Researcher: The target is a bacterial antibiotic biosynthesis monooxygenase.

Target sequence: MNNNTTSTQSKAPLRGLGVLEVAILNVKAGLSADFEIAFSEAQKIISSMEGYISHQLQKCVEVENKYILLVNWETLEAHTEGFRGSTAYQEWKKLLHHFYDPFPTVEHFTKVEG

Starting antibody Fv: VH: DVQLQESGPSLVKPSQTLSLTCSVTGDSITKDAWSWIRKFPGNRLEYMGYVYKTGVAYYNPSLKSRISITRDTSKNQYYLDLNSVTTEDTATYYCANWDLDYWGQGTLVTVSA VL: DIVLTQSPATLSVTPGNSVSLSCRASQSVNKMLHWYQQKSHESPRLLIKAASTLMSGIPSRFSGSGSGTDFTLSINSVETEDFGMYFCQQSYGEPPTFGGGTKLEIK

Predicted structure:
């Protein structure tokens, strides 16, 4: 049975190139421990989404209560339409959005080919 | 079967704090997030904020210096405090759950000298 | 804030005829656009969730469509109980916002 390999590879769009979501998270003073607990639950939501590849939450060494969230997606649309348009995203917001001050700016990056 | 009911004064003077209570029956407020919404004369609706089950609140940035949303889990109630009101705060105030599919009946609050 | 513009402001219809109500968002809200009905002296009632999902207990004559910035609530064969205000609401951006409403009234 050889049908999957030939068909998939010959027609794959460039959408398979990864897109990196980046957000700097400023958590309200005194709430970082609670935020990390909430994120440990919330990460199960985003990691179950169609088009999700991987994520990292990293804590800033220089500034307390500051984090960077990095999420790799198969396509931009997997994040902006798939996740952001889902009921799962509403649960993500409920778990996390009250921790931030200010609300983060979310940006997307693609690999620069040289 | 969740039910919500607003209570509080119907008349508040300018510069005072508007304080409302939402009583929730049929479920525990510790299981969800709970919202306040208001409807101005002329049918304009505004989402005001919510309190999460941990007690941490989100506030609409348009209100953030004036608004406080708190709760008392022992009474299964949550509260709205809106400081320094003006006549522009006259509205019908609603409490609702996170998904905005269960609403209280609404309470009209008039701000007038 | 994401602005939702509803049109028309008032829509007059004879019972039995069909109508469509429009909601336009100032930027994409994907499918996170919800429709409410509010009759006089009542609280808002959720009719349609996520652009097109009909809520339990809502008559099948109501339907929703659209994605992105342009959304439509359709009522096939309007009944006298359908008259009242209709609001759209988005939950994609922060804060959530509502449209200005369409009044559906008897012609």

Modeller: Every structure and binding outcome here comes from a computed prediction of the interface, and none is measured.

Researcher: The first round is H:Y50F/L:S91D/L:Y92W, with H: and L: marking the heavy and light chains, each numbered sequentially. H:Y50 hydrogen-bonds to and lies against target H98, the L:S91 backbone bonds to target Q90 and K93, and L:Y92 rests on target R84. I'm curious whether these edits leave the target held more firmly.

Modeller: No, far less firmly by prediction, so the starting Fv remains the working design. No reliable pose emerges. The missing hydroxyl, added charge or larger ring could each be responsible.

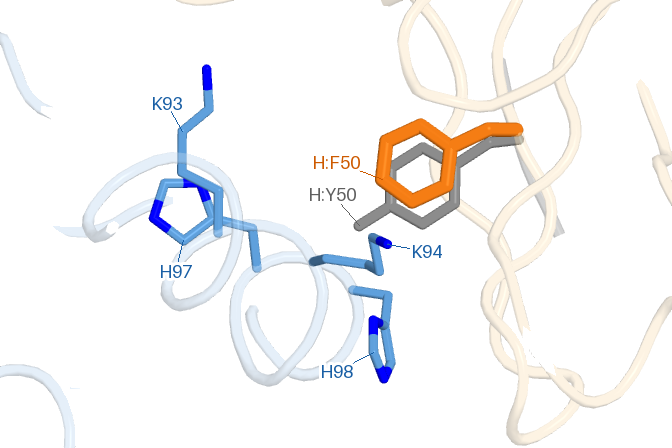
H:Y50F laid onto the earlier pose near target K93, K94, H97 and H98, with the old side chain gray, the new one orange and target residues blue. The close-ups each come from a single predicted structure, whose polar contacts are dashed; the description keeps to bonds found in a majority of the models.

Researcher: Rate L:P96D as a modification to binding. This CDR-L3 proline has no consistent contact with the target.

Modeller: Beneficial in the prediction, and it joins the working design. The aspartate forms a salt bridge with target K93, while H:Y50 gains a hydrogen bond to that lysine's backbone and the L:Y92 backbone gains one to target R84. Pairing the lysine's charge probably helps seat the neighbouring loops.

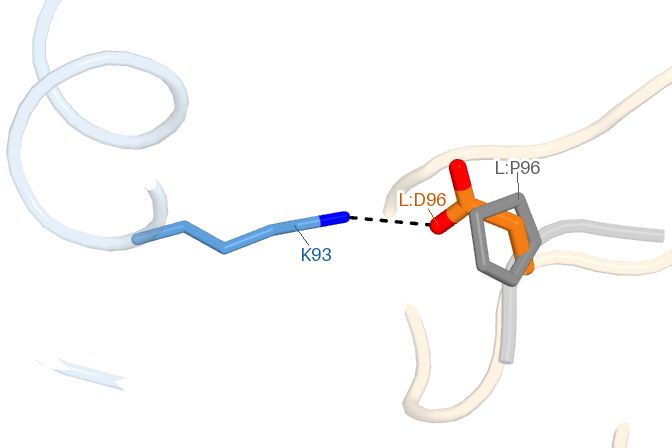
L:P96D beside target K93.

Researcher: L:T53, in CDR-L2, also lacks a steady contact. True or false: L:T53E would outperform the working design.

Modeller: True, it is predicted to bind better, and it is carried forward. The glutamate makes no lasting contact either, so the contacts don't explain the gain.

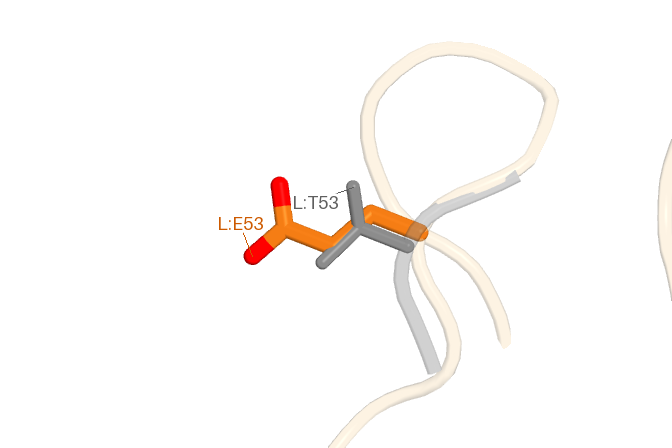
L:T53E, with no target residue close enough to be drawn.

Researcher: H:V56, in CDR-H2, sits against target H98. Does H:V56H improve recognition?

Modeller: No, predicted recognition worsens, so valine stays. The histidine reaches target L31 and F99 as well as H98, but H:Y50 loses its hydrogen bond to H98. The larger ring may disturb that pairing, at a cost the extra packing doesn't repay.

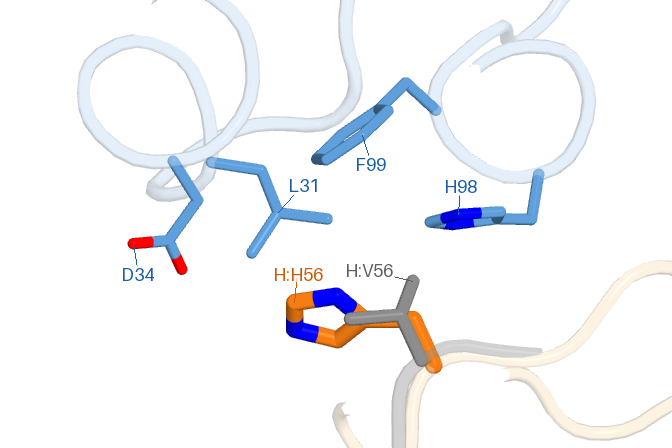
H:V56H among target L31, D34, H98 and F99.

Researcher: I'm deciding whether to order L:Y92F. The tyrosine hydrogen-bonds to the backbone of target T80, lies against target R84 and bonds to it through its own backbone. Does the variant bind better or worse?

Modeller: Neither, it is predicted to be about the same, and tyrosine is retained. Phenylalanine keeps the R84 contacts and gives up the bond to T80, which suggests the hydroxyl adds little.

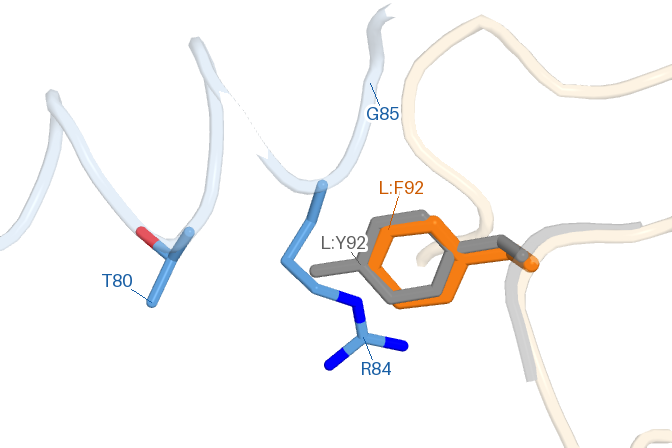
L:Y92F near target T80, R84 and G85.

Researcher: L:E94 hydrogen-bonds to target H97 and touches target F103. Would L:E94H be a stronger or a weaker candidate?

Modeller: Weaker, the prediction suggests, so it is dropped. The histidine hydrogen-bonds to target Y89 and rests against Y89, H97 and F103, but the bond to H97 is gone. An acid probably suits this spot better, with target R84 and K93 nearby.

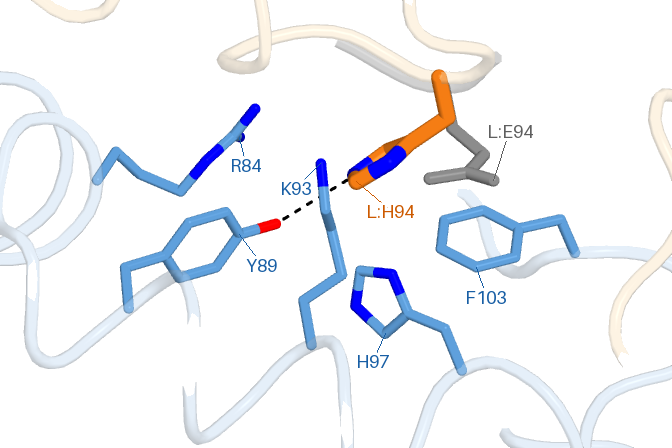
L:E94H among target R84, Y89, K93, H97 and F103.

Researcher: L:D96 has its salt bridge to target K93. I'd appreciate your view on whether L:D96Y holds the target more firmly.

Modeller: No, the modelled hold is far weaker, and aspartate stays. The variant can't be placed with confidence. The original proline gave a pose without that salt bridge, so tyrosine's bulk probably adds to the cost of losing the charge.

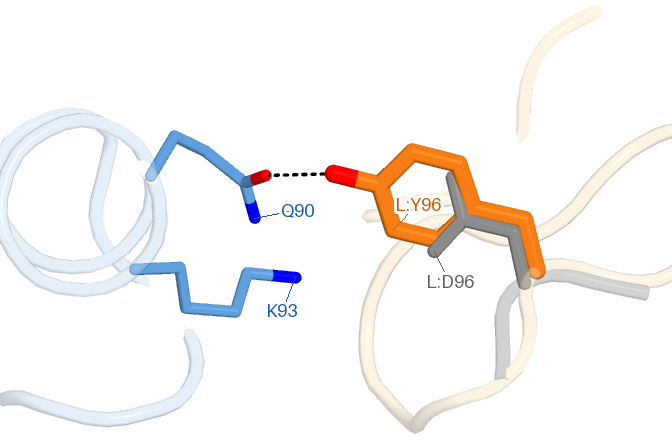
L:D96Y near target Q90 and K93.

Researcher: H:Y58, in CDR-H2, leans on target H98. How would you rate H:Y58W?

Modeller: Very harmful to predicted binding, so it is set aside. With no trustworthy pose, I can only infer that the wider indole fits poorly beside H98.

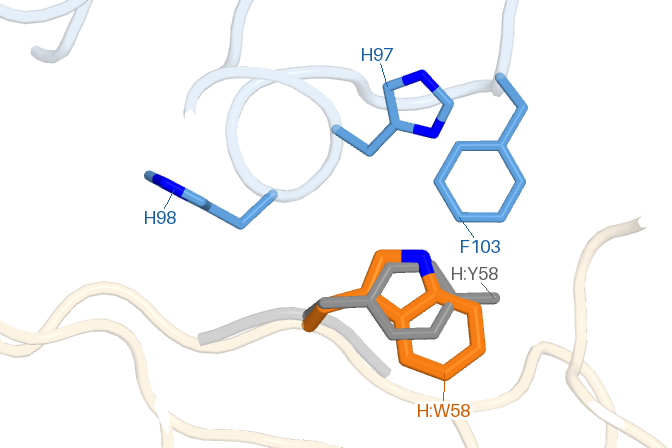
H:Y58W near target H97, H98 and F103.

Researcher: Next is H:Y50E/H:A57L/H:W98V. H:Y50 lies against target H98 and hydrogen-bonds to it and to the backbones of target K93 and H98. The H:A57 backbone bonds to target K28, and H:W98, in CDR-H3, covers target K93 and K94. True or false: this variant would outperform the working design.

Modeller: False, it is predicted to fall far short, and none of it is kept. The model finds no dependable arrangement. Removing aromatic rings from the heart of the interface is a plausible cause, though the edits can't be separated.

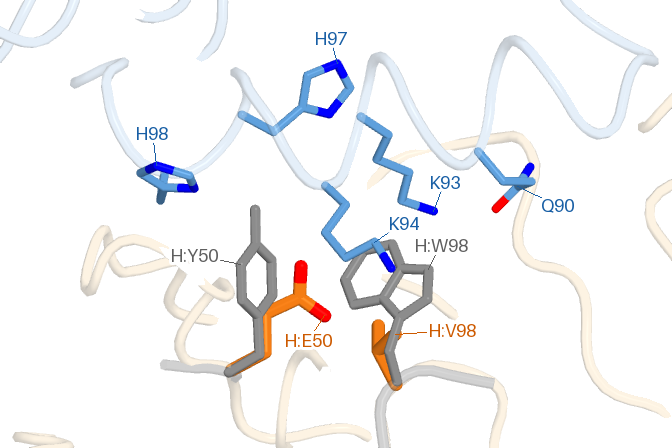
H:Y50E and H:W98V laid onto the earlier pose near target Q90, K93, K94, H97 and H98.

Researcher: Does H:Y50Q alone, replacing that tyrosine against target K93 and H98, improve recognition?

Modeller: No, computed recognition is far worse, and tyrosine stays. Again the pose is uncertain. Glutamine can form hydrogen bonds, but probably can't match a rigid ring that packs on H98 while holding a hydroxyl in place. That would also fit the earlier variants carrying phenylalanine or glutamate here.

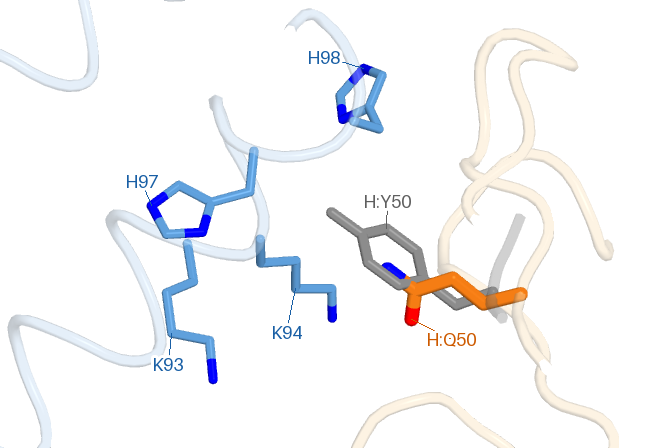
H:Y50Q near target K93, K94, H97 and H98.

Researcher: I'm considering ordering H:V56A/L:S91D/L:Y92F. H:V56 touches target H98, L:S91 bonds to target Q90 and K93 through its backbone and to Q90 through its side chain, and L:Y92 engages target T80 and R84. Better or worse?

Modeller: Much worse in predicted binding, so the working design stands. The alanine still touches H98. The aspartate keeps the backbone bonds, but its side chain only rests against Q90. The phenylalanine keeps R84, adds target G85 and loses T80. Elsewhere, H:Y50 loses its bond to H98 and L:M32 comes off Q90. Since L:Y92F alone is neutral, suspicion falls on the other edits or the combination.

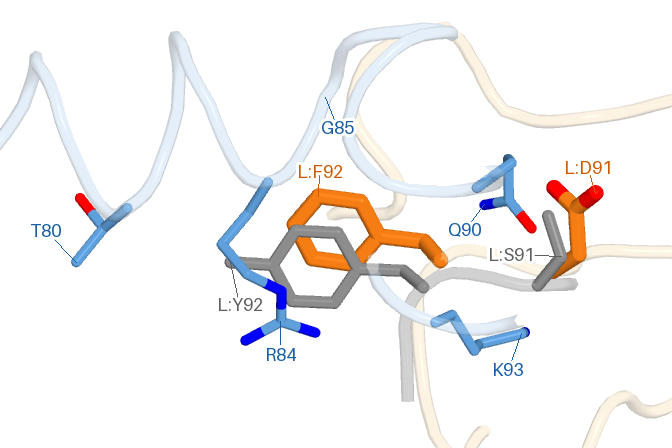
L:Y92F and L:S91D near target T80, R84, G85, Q90 and K93.

Researcher: Would H:Y52F/H:Y58L/L:G93N be a stronger or a weaker candidate? H:Y52 lies across target K94, L95 and H98, H:Y58 meets H98, and L:G93 only grazes target K93.

Modeller: Weaker by prediction, and it isn't adopted. The phenylalanine and leucine keep their predecessors' partners, and the asparagine gains a hydrogen bond to target R84. However, H:Y50 loses its bond to the H98 backbone. Altered packing around that histidine may be the cost, but no single edit can be blamed.

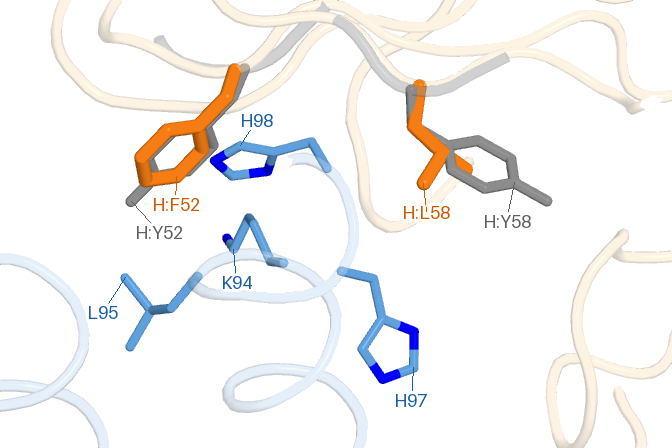
H:Y52F and H:Y58L near target K94, L95, H97 and H98.

Researcher: H:W98 rests on target K93 and K94. I'm curious whether H:W98D gives a firmer hold.

Modeller: No, a far looser one is predicted, so it is discarded. No convincing pose appears. An acid beside lysines sounds attractive, but this position probably needs a broad nonpolar face against their hydrocarbon stems.

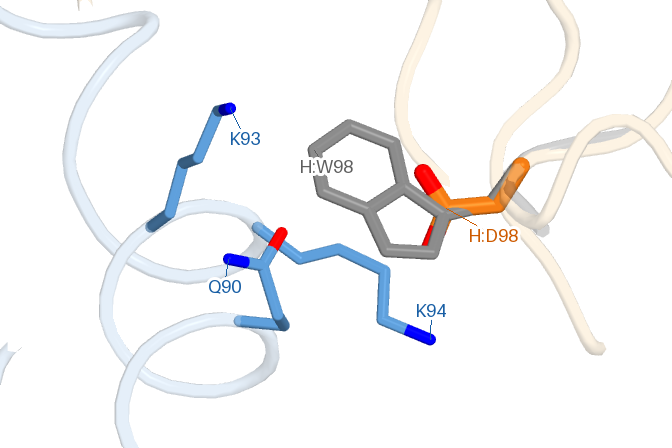
H:W98D laid onto the earlier pose near target Q90, K93 and K94.

Researcher: Rate H:I29V/H:W98F/L:N30A. H:I29, in CDR-H1, has no regular contact, H:W98 covers target K93 and K94, and L:N30, in CDR-L1, touches target E81 and G85.

Modeller: Strongly beneficial in the prediction, and all three edits enter the working design. The valine still makes no steady contact, the phenylalanine stays on the lysines, and the alanine keeps only E81. H:Y52 also loses touch with target L95. These contacts don't account for so large a gain, and no edit can take the credit alone, though a smaller aromatic ring evidently can serve at H:98.

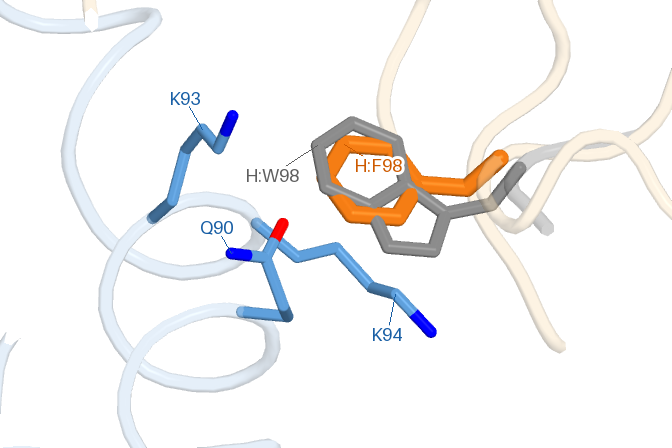
H:W98F near target Q90, K93 and K94.

Researcher: H:F98 now lies against target K93 and K94. True or false: H:F98P would outperform the working design.

Modeller: False, predicted binding drops sharply, and phenylalanine stays. Proline only brushes K94, and H:Y50 loses its hydrogen bonds to K93 and H98. H:Y52 regains target L95, but H:D32 comes close to the like charge of target E91. As with valine and aspartate, the aromatic face is missing, and proline may also distort the loop.

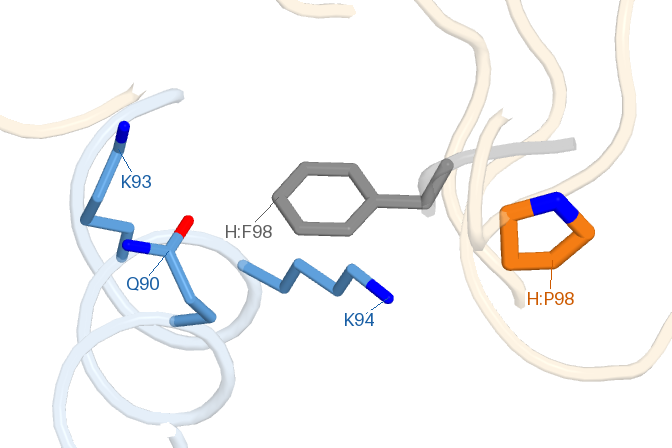
H:F98P near target Q90, K93 and K94.

Researcher: Which design comes out best, and what does this target want from a binder?

Modeller: The best carries H:I29V/H:W98F/L:N30A/L:T53E/L:P96D. It is predicted to bind far better than the start, with a confidently modelled interface.

Final sequence: VH: DVQLQESGPSLVKPSQTLSLTCSVTGDSVTKDAWSWIRKFPGNRLEYMGYVYKTGVAYYNPSLKSRISITRDTSKNQYYLDLNSVTTEDTATYYCANFDLDYWGQGTLVTVSA VL: DIVLTQSPATLSVTPGNSVSLSCRASQSVAKMLHWYQQKSHESPRLLIKAASELMSGIPSRFSGSGSGTDFTLSINSVETEDFGMYFCQQSYGEPDTFGGGTKLEIK

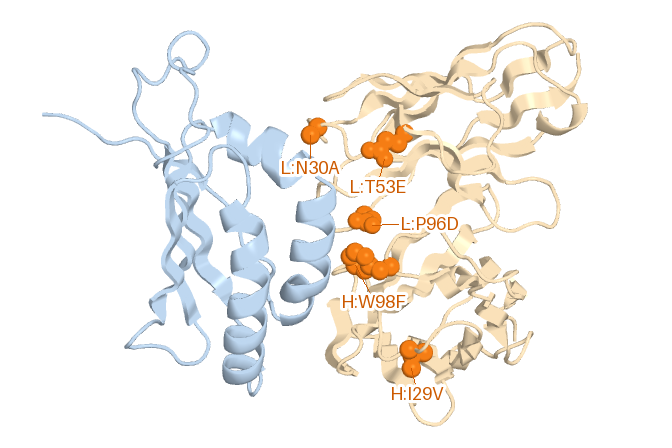
The final complex, with the target pale blue, the binder pale orange and side chains that differ from the start as orange spheres.

The predictions favor a binder built around the helical patch bearing target K93, K94, H97 and H98. The lysines take both charge and packing: L:D96 and L:E94 pair with K93, H:D32 pairs with K94, and an aromatic ring at H:98 lies against them, phenylalanine in the best design.

Target H98 favors tyrosine at H:50, whose hydrogen bonds are eroded in several weaker variants, flanked by H:Y52, H:V56 and H:Y58. Toward the edges, L:S91 bonds to target Q90, the H:A57 backbone meets target K28, and either tyrosine or phenylalanine at L:92 serves against target R84. L:T53E is favored too, for reasons the contacts don't show.

The predictions argue against larger side chains at H:56, H:58 and L:96, against giving up the acids at L:94 and L:96, and against removing the rings at H:50 and H:98. Extra contacts offer little promise when they disturb the hydrogen bonds around target K93, H97 and H98.